# Substitutions in an antibody Fv against a winged helix-turn-helix regulator

The target is a winged helix-turn-helix transcriptional regulator from Alphaproteobacteria.

Target sequence: MPNAIRLLATLADPTRAAILDRLRTGPASVSDLVALLPISQPAVSQQLARLREDGLVTAKVQGARRIYQIDPAGFGPLRAWLSRFWETNLDAFRQAAEDDASQAASRGPVQPPACPVPPPEKRQDP

Starting Fv: VH: QVQLVQSGAEVKKPGASVKVSCKASGYNFDDDRAHWVRQAPGQGLEWMGYIDLIDRQTKYNEKFKGKATMTSDTSASTAYMELSSLRSDDTAVYYCARRDPWSPEYKVYWGQGTTVTVSS VL: DIVMTQSPSTLSASVGDRVTITCKASQSIYDDLAWYQQKPGKAPKLLISDASKLQSGVPSRFSGSGSGTEFTLTISSLQPDDFATYFCQQYFMYPFTFGQGTKLEIK

Computed backbone of the complex, before any changes:
């Protein structure tokens, strides 16, 4: 997947990654991004131009300012590439569950399943 | 009503170029992207690419790189698409379509289409 | 590129019929699917976005459903104005791609 690999290389840059992480939560101006990042305004503008060239962000003019946001369709190749790992892992998990069920059926009296392991103590939501 | 008005039909010989225009009638889509879509006779629709009307950044379908060149005149709220080195299989209806990528709703406005005929 | 495959290619039906057109994506496109209607010599008209969101001014007899890779357009009671060609289109990633179309003809 050449497009996915190119996008990974783009995201490997810490400044572009930080810009995208902020834009993930909503639109932002150059000044908004400069306020959050320890870099100059020309450096932020340069990185935004690169992100626009790669199709990962879009812009509009609002008054005297440019406002930026994520272009989700630009991320499609990366999202698709990553989801293939999940599909592969789900197939492997399903096969293991089927093998376990077959093994249990051949053993005579079924032991009750062990209680599920409690969730980690660090739950984010109730 | 808001309409996208495209330039008129064109008949061209192989090897020529053609430039199709698309202008908003009734108001401007200042923050829109102008998309171009091709439909060959009796065929389905093919997305060719877009031009962003704010900064003229383009994104092309690989199939049309080198064939199509998208430009704009923001002062006229007009997008253009030029087709070069025309061949008979470039005969099609060419649509512009405009979408505001900032709108939370997926809304698309279509031009009436421009028929380009390439024949000897 | 994401391949969008429609079925059937042609559908014959009568006024009042309920019809269903199916669109399959070659990979998950989540809900990023639009349905268009096109009449001869006319531009496509957007009917449904986000797989199921009916566009303003489109009759409620049109509905869309599905997510991931399989999507359905349903017309609950056909009207004479509904005989047209229908296309699905994904906008999950570039290049955007369309189904080959389903021609809905009067029986």
């Amino acid at each position: 997947m050449p497009n996915a690999i190119r996008l990974l290389a783009t995201l490997a840059d810490p400044t572009r990654a930080a810009i995208l992480d902020r834009l993930r939560t909503g639109p932002a101006s150059v000044s908004d991004l400069v306020a959050l990042l320890p870099i100059s305004q020309p450096a932020v503008s340069q990185q935004l131009a690169r992100l626009r060239e790669d199709g990962l962000v879009t812009a509009k003019v609002q008054g005297a300012r440019r406002i930026y946001q994520i272009d989700p369709a630009g991320f499609g190749p990366l999202r698709a590439w990553l989801s293939r790992f999940w599909e592969t892992n789900l197939d492997a998990f399903r096969q293991a569950a089927e093998d376990d069920a077959s093994q249990a059926a051949s053993r005579g009296p079924v032991q009750p399943p062990a209680c599920p392991v409690p969730p980690p103590e660090k739950r984010q939501d109730p | 009503q808001v309409q996208l008005v495209q330039s008129g039909a064109e008949v061209k010989k192989p090897g020529a170029s053609v430039k199709v225009s698309c202008k908003a009638s009734g108001y401007n889509f200042d923050d829109d992207r102008a998309h171009w879509v091709r439909q060959a006779p009796g065929q389905g629709l093919e997305w060719m690419g877009y031009i962003d009307l704010i900064d003229r950044q383009t994104k092309y379908n690989e199939k049309f790189k080198g064939k199509a060149t998208m430009t704009s005149d923001t002062s006229a709220s007009t997008a253009y698409m030029e087709l070069s080195s025309l061949r008979s299989d470039d005969t099609a209806v060419y649509y512009c379509a405009r979408r505001d990528p900032w709108s939370p709703e997926y809304k698309v406005y279509w031009g009436q289409g421009t028929t380009v005929t390439v024949s000897s | 590129d994401i391949v969008m495959t429609q079925s059937p290619s042609t559908l014959s039906a009568s006024v009042g019929d309920r019809v269903t057109i199916t669109c399959k994506a070659s990979q998950s496109i989540y809900d990023d699917l639009a349905w268009y209607q096109q009449k001869p010599g006319k531009a496509p008209k957007l009917l449904i976005s986000d797989a199921s969101k009916l566009q303003s001014g489109v009759p409620s007899r049109f509905s869309g459903s599905g997510s991931g890779t399989e999507f359905t357009l349903t017309i609950s009671s056909l009207q004479p104005d509904d005989f047209a060609t229908y296309f699905c289109q994904q906008y999950f990633m570039y290049p955007f791609t369309f189904g080959q179309g389903t021609k809905l003809e009067i029986k």

All structures and changes in binding described here come from computation, and none has been measured.

## Design 1: VL Y94R

The starting Fv, numbered sequentially along each chain, is the first reference. Y94R replaces VL Tyr94 in CDR-L3, which hydrogen-bonds to target Asp71 and rests against target Ala73 and Gly74.

The substitution is expected to hurt, and no reliable binding pose emerges. Arginine could in principle pair with the aspartate, but it probably cannot reproduce the fit of tyrosine's ring and hydroxyl.

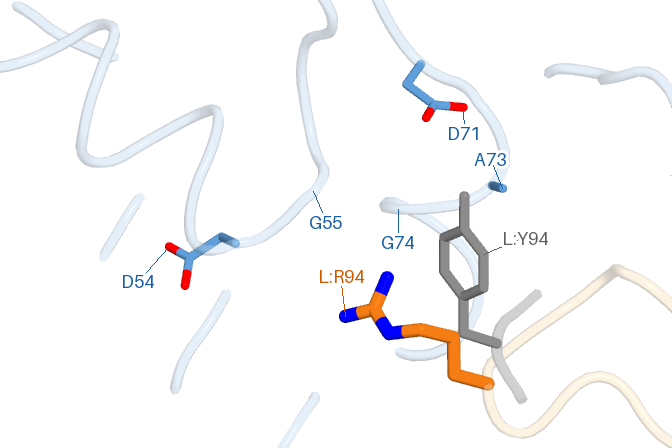
VL Y94R, with the old side chain in gray, the new one in orange, and target residues including Asp71, Ala73 and Gly74 in blue. Dashes in these pictures mark polar contacts in a single prediction; some don't hold up in repeat predictions, and the text doesn't count them.

## Design 2: VH R33T

VH Arg33 in CDR-H1 forms a salt bridge with target Asp71, and R33T puts a short, neutral side chain there.

Predicted binding is about the same, so the reference stays. The Fv docks differently, however, with VH Thr33 just grazing target Gln41. Because the pose changes, the tie says little about what the salt bridge contributes in the original arrangement.

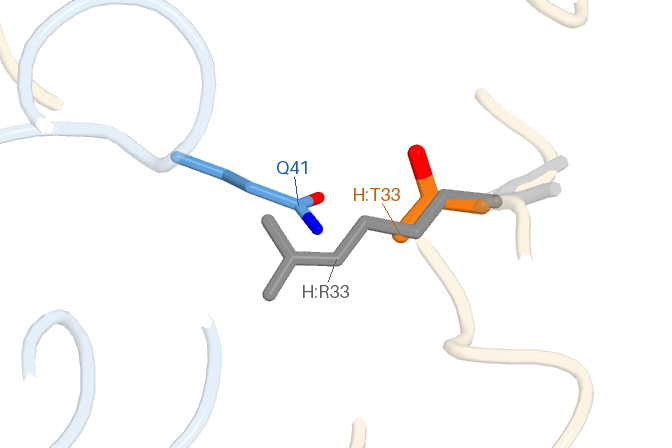
VH R33T near target Gln41, with the old binder overlaid on the new pose.

## Design 3: VL F92V

F92V shrinks VL Phe92 in CDR-L3, whose ring lies against Gly76 and Arg79 on a target helix.

This is expected to hurt, and the Fv can no longer be placed with confidence. Glycine leaves a helix surface open to a broad ring, and valine, though hydrophobic, is probably too short to cover it.

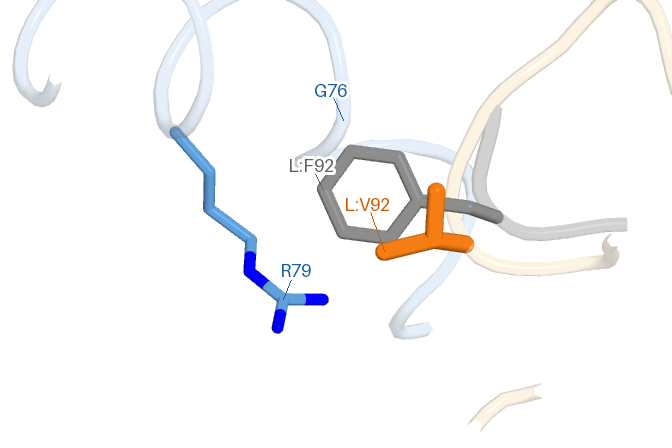
VL F92V beside target Gly76 and Arg79.

## Design 4: VL Q27Y

VL Gln27 in CDR-L1 only brushes target Ala80. Q27Y gives it an aromatic ring and a hydroxyl.

Little change in binding is expected, and glutamine stays. The tyrosine does lean on target Arg84 and hydrogen-bond to it, but contacts at the rim may gain little over those the same groups make with water.

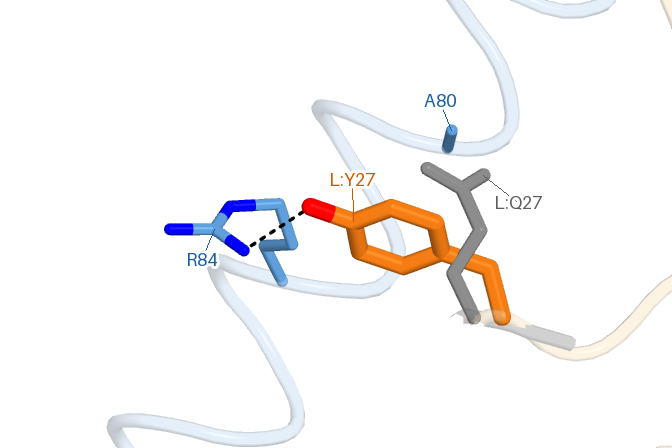
VL Q27Y with target Ala80 and Arg84.

## Design 5: VL Y94F

Y94F keeps the ring of VL Tyr94, which meets target Ala73 and Gly74, and deletes the hydroxyl that bonds to target Asp71.

The deletion is expected to hurt, and it leaves the pose uncertain. Since nothing else differs, the hydrogen bond is the likely loss.

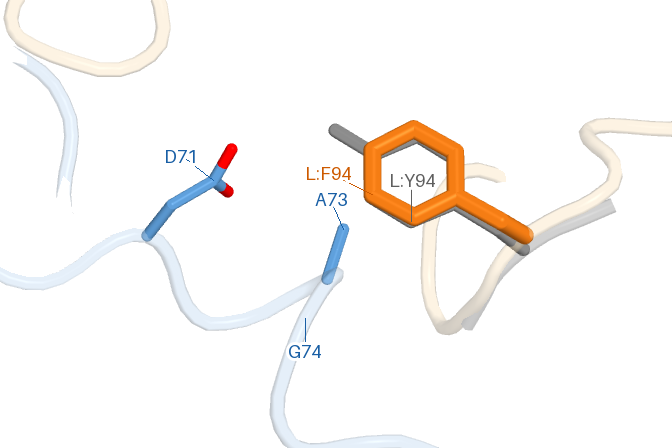
VL Y94F with target Asp71, Ala73 and Gly74.

## Design 6: VL Y94N

Y94N places a small amide where VL Tyr94 contacts target Asp71, Ala73 and Gly74.

Asparagine is expected to hurt badly, and the prediction settles on no dependable complex. It can form hydrogen bonds, but it lacks the ring and probably the reach. Together, the substitutions at this position suggest that both parts of tyrosine matter.

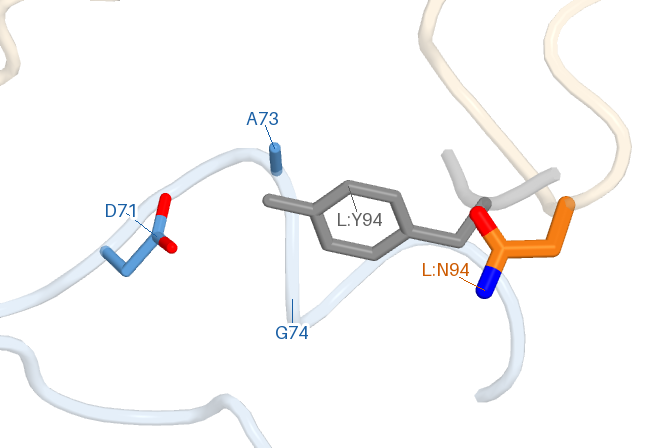
VL Y94N next to target Asp71, Ala73 and Gly74.

## Design 7: VH I54D

VH Ile54 in CDR-H2 sits loosely over target strand residues Ala59, Lys60, Val61 and Arg66. I54D introduces a negative charge.

The expected effect is neutral, and the reference is unchanged. VH Asp54 forms a salt bridge with target Arg66, while VH Arg33 gains contact with target Thr58 and VH Asp55 with target Arg52. The cost of stripping water from the carboxylate may cancel these gains.

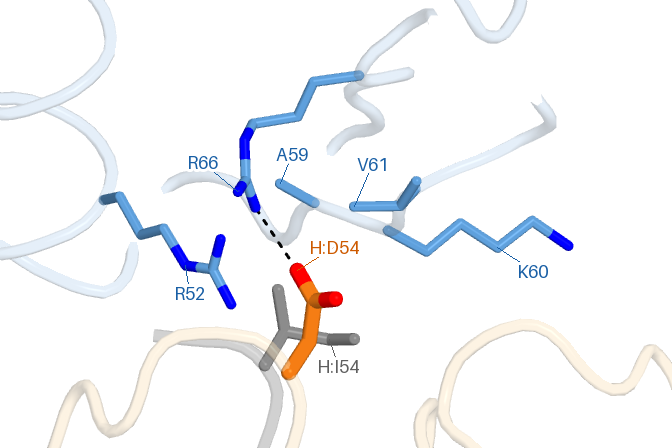
VH I54D among target Arg52, Ala59, Lys60, Val61 and Arg66.

## Design 8: VH I54R

I54R puts a positive charge in place of VH Ile54 and its light contacts with the same target strands.

This is expected neither to help nor to hurt, so isoleucine remains. VH Arg54 lies against target Val61 and Arg66, and VH Asp31 now touches target Val61 and hydrogen-bonds to its backbone. Repulsion between the arginines may offset the added contact. With either charge tolerated, this position seems permissive.

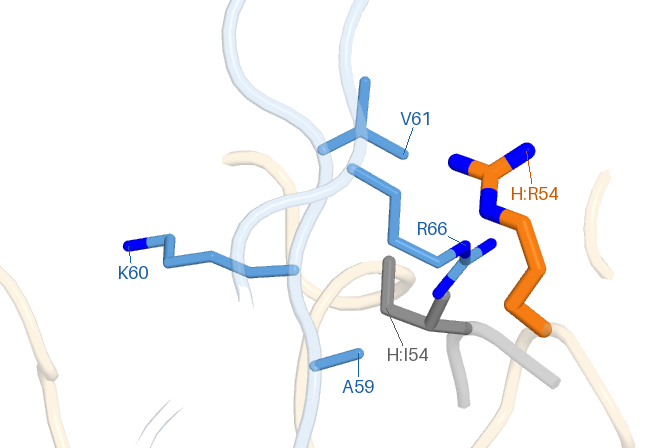
VH I54R with target Ala59, Lys60, Val61 and Arg66.

## Design 9: VH Q57I

VH Gln57 in CDR-H2 makes only glancing contact with Arg52 and Glu53 on a target helix. Q57I exchanges its amide for a branched hydrocarbon.

The exchange is expected to help, and this design becomes the reference. VH Ile57 nestles against both target residues. Contacts also form between VH Arg33 and target Thr58, VH Asp55 and target Arg52, and VL Tyr94 and target Asp71, although VH Asp52 loses its salt bridge to target Arg52. Charged side chains have nonpolar stems, and isoleucine probably benefits from covering them.

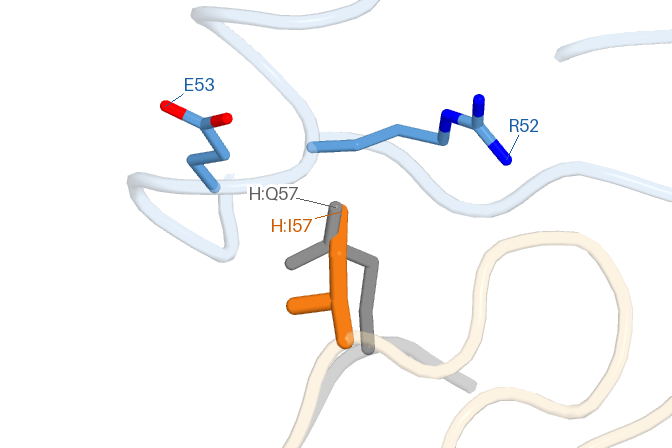
VH Q57I beside target Arg52 and Glu53.

## Design 10: VH R56G

R56G removes the side chain of neighboring VH Arg56, which has no consistent contact with the target.

Glycine is expected to help, and it joins Q57I in the new reference. It makes no lasting contact itself, but VH Asp52 regains its salt bridge to target Arg52, VH Asp55 forms one with target Arg66, and VH Pro101 meets target Thr58. In exchange, VH Asp55 loses its close packing with target Arg52, and VL Asp32 loses a salt bridge to target Arg79.

Glycine's flexibility may let CDR-H2 position its aspartates better. Removing a positive charge from a loop facing target arginines could also contribute.

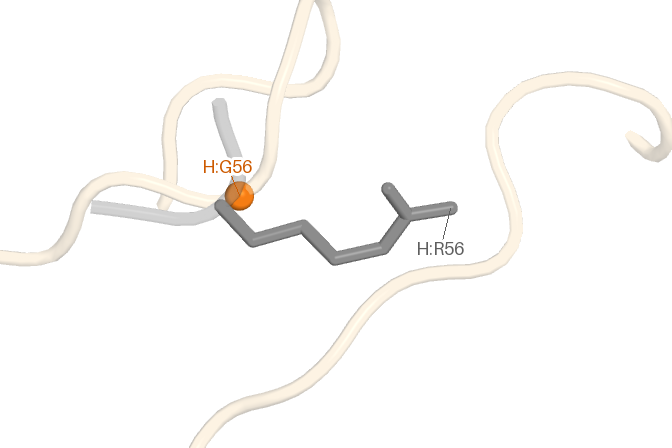
VH R56G, with no target residue close enough to be drawn.

## Design 11: VH Y50H

VH Tyr50 in CDR-H2 skims target Gly55 and Asp71. Y50H makes its ring smaller and more polar.

The change is expected to hurt. Histidine has no stable target contact, VH Ile54 loses contact with target Ala59, and VH Pro101 with target Thr58. The tyrosine may serve mainly to support the surrounding loops.

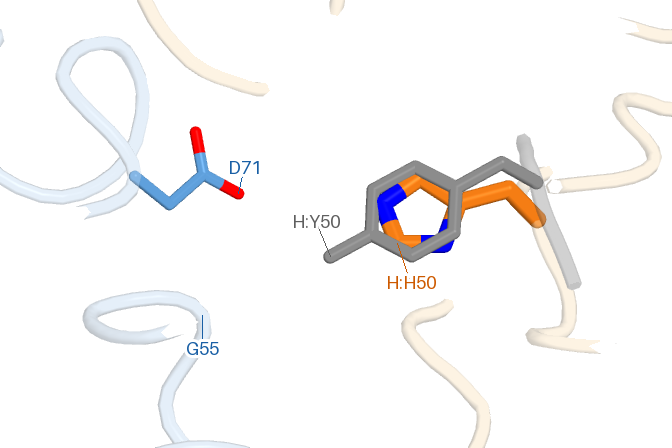
VH Y50H near target Gly55 and Asp71.

## Design 12: VH P101M

P101M replaces VH Pro101 in CDR-H3, which touches target Thr58 and makes a backbone hydrogen bond to target Gln69.

Methionine is expected to help and is carried into the reference. It keeps both interactions and extends to target Asp71. Next door, VH Trp102 gains contact with target Thr58 but loses a hydrogen bond to the backbone of target Ala59. The longer, flexible side chain probably fills space that proline leaves empty.

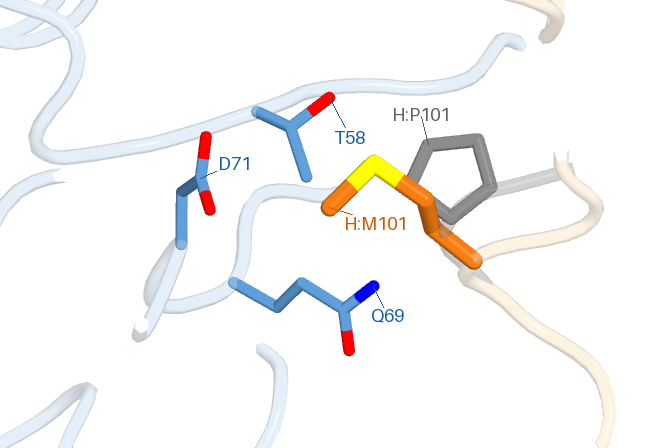
VH P101M with target Thr58, Gln69 and Asp71.

## Design 13: VL M93N

VL Met93 in CDR-L3 covers Gly76 and Pro77 on a target helix. M93N makes it shorter and polar.

This substitution is expected to hurt severely. Asparagine touches the same target residues, so the contacts alone do not explain the result. One possibility is that its amide gives up water without finding a hydrogen-bond partner on this nonpolar patch.

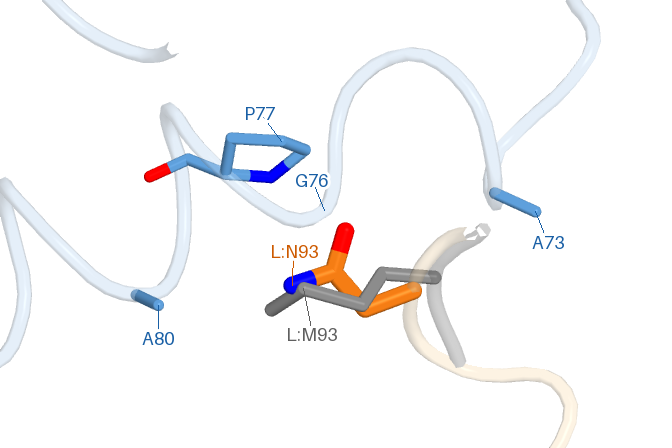
VL M93N with target Ala73, Gly76, Pro77 and Ala80.

## Design 14: VH W102M

W102M replaces VH Trp102 in CDR-H3, which spans target Pro27 and the target strand residues Thr58, Ala59, Lys60, Ile67, Tyr68 and Gln69.

Losing tryptophan is expected to hurt. Methionine retains part of the footprint but misses target Pro27, Thr58 and Tyr68. A slender chain apparently cannot cover this surface as a broad indole does.

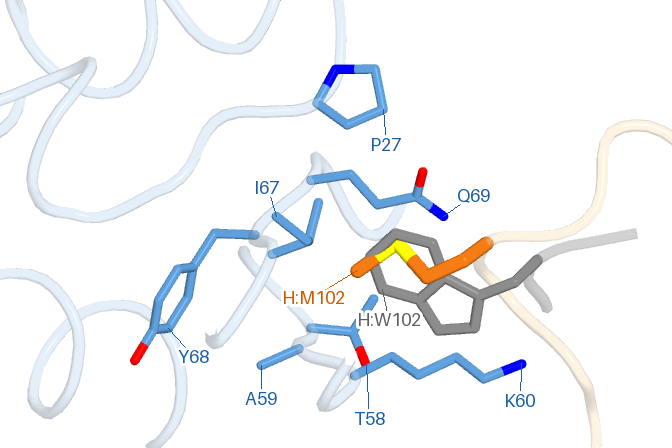
VH W102M among target Pro27, Thr58 to Lys60, and Ile67 to Gln69.

## Design 15: VL Y91A

VL Tyr91 in CDR-L3 has marginal contact with target Ala73. Y91A trims it to a methyl group.

Binding is expected to stay much as it is, and the reference keeps tyrosine. Alanine makes the same faint contact, suggesting that this ring contributes little to the interface.

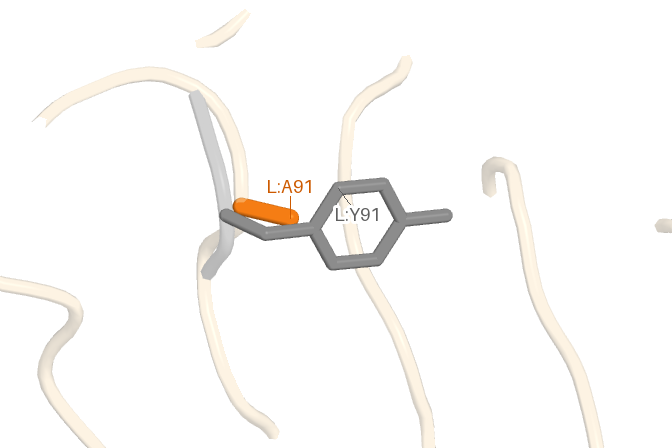
VL Y91A, with no target residue near enough to show.

## Design 16: VH D31E

D31E lengthens VH Asp31 in CDR-H1, which rests against target Lys60, while preserving its charge.

No appreciable difference is expected, so aspartate stays. Glutamate gives up that contact and only grazes target Ala59, which suggests the original interaction is minor.

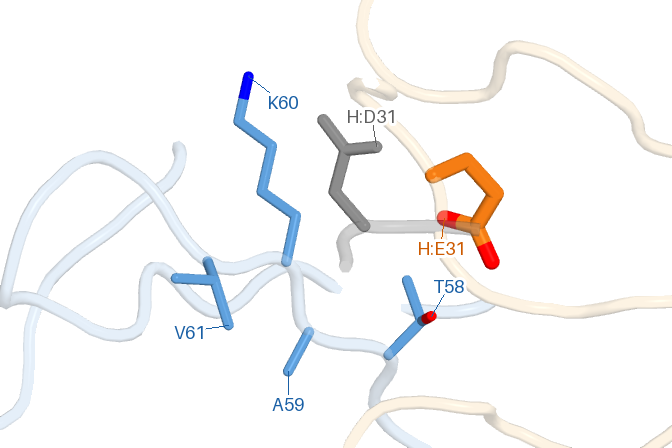
VH D31E near target Thr58, Ala59, Lys60 and Val61.

## Design 17: VH I57Q

I57Q restores glutamine where VH Ile57 meets target Arg52 and Glu53, now with VH R56G and P101M present.

The reversal is expected to hurt, and isoleucine is retained. Glutamine keeps contact with target Arg52 but not Glu53. Isoleucine is favored in both backgrounds, which supports the idea that this spot suits a nonpolar side chain.

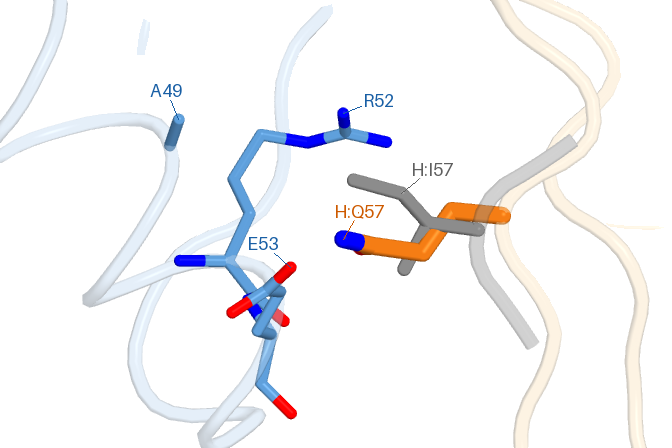
VH I57Q with target Ala49, Arg52 and Glu53.

## The combined design: VH R56G, Q57I and P101M

Design 12 ranks best overall. Together, its three substitutions are expected to help greatly relative to the starting Fv, and its interface is predicted with confidence.

Final Fv: VH: QVQLVQSGAEVKKPGASVKVSCKASGYNFDDDRAHWVRQAPGQGLEWMGYIDLIDGITKYNEKFKGKATMTSDTSASTAYMELSSLRSDDTAVYYCARRDMWSPEYKVYWGQGTTVTVSS VL: DIVMTQSPSTLSASVGDRVTITCKASQSIYDDLAWYQQKPGKAPKLLISDASKLQSGVPSRFSGSGSGTEFTLTISSLQPDDFATYFCQQYFMYPFTFGQGTKLEIK

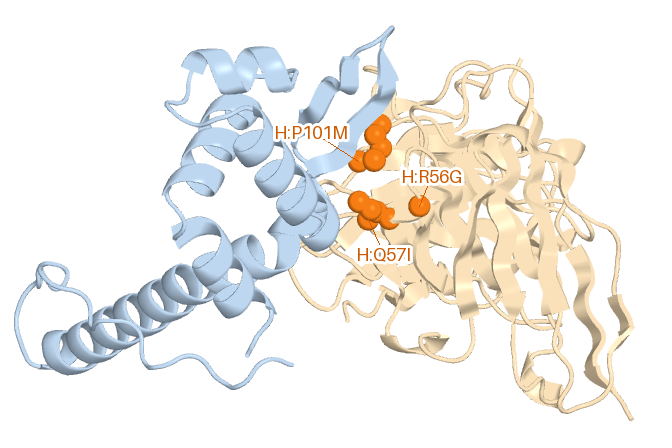
The whole final complex, with the target in pale blue, the Fv in pale orange, and VH R56G, Q57I and P101M as orange spheres.

## What this target wants from a binder

On the target's strands, the predictions favor a broad aromatic at VH Trp102 and a long nonpolar side chain at VH Met101. Along the helical surface from target Ala73 to Arg79, they favor an aromatic at VL Phe92 and a hydrophobic chain at VL Met93. VL Tyr94 appears to need both its ring and its hydroxyl, which shares target Asp71 with VH Arg33. VL Phe96 also contacts target Ala73 but is untested.

In CDR-H2, the favored arrangement has acidic VH Asp52 and Asp55 facing the target's Arg52 and Arg66, with flexible VH Gly56 and nonpolar VH Ile57 beside them and VH Tyr50 retained.

The predictions argue most strongly against the small, polar asparagine at VL 93 or 94, and also against shrinking VL Phe92 or VH Trp102. The substitutions tried at VH 31, VH 54, VL 27 and VL 91 make little difference, so an added hydrogen bond or salt bridge is not in itself a reason to expect tighter binding.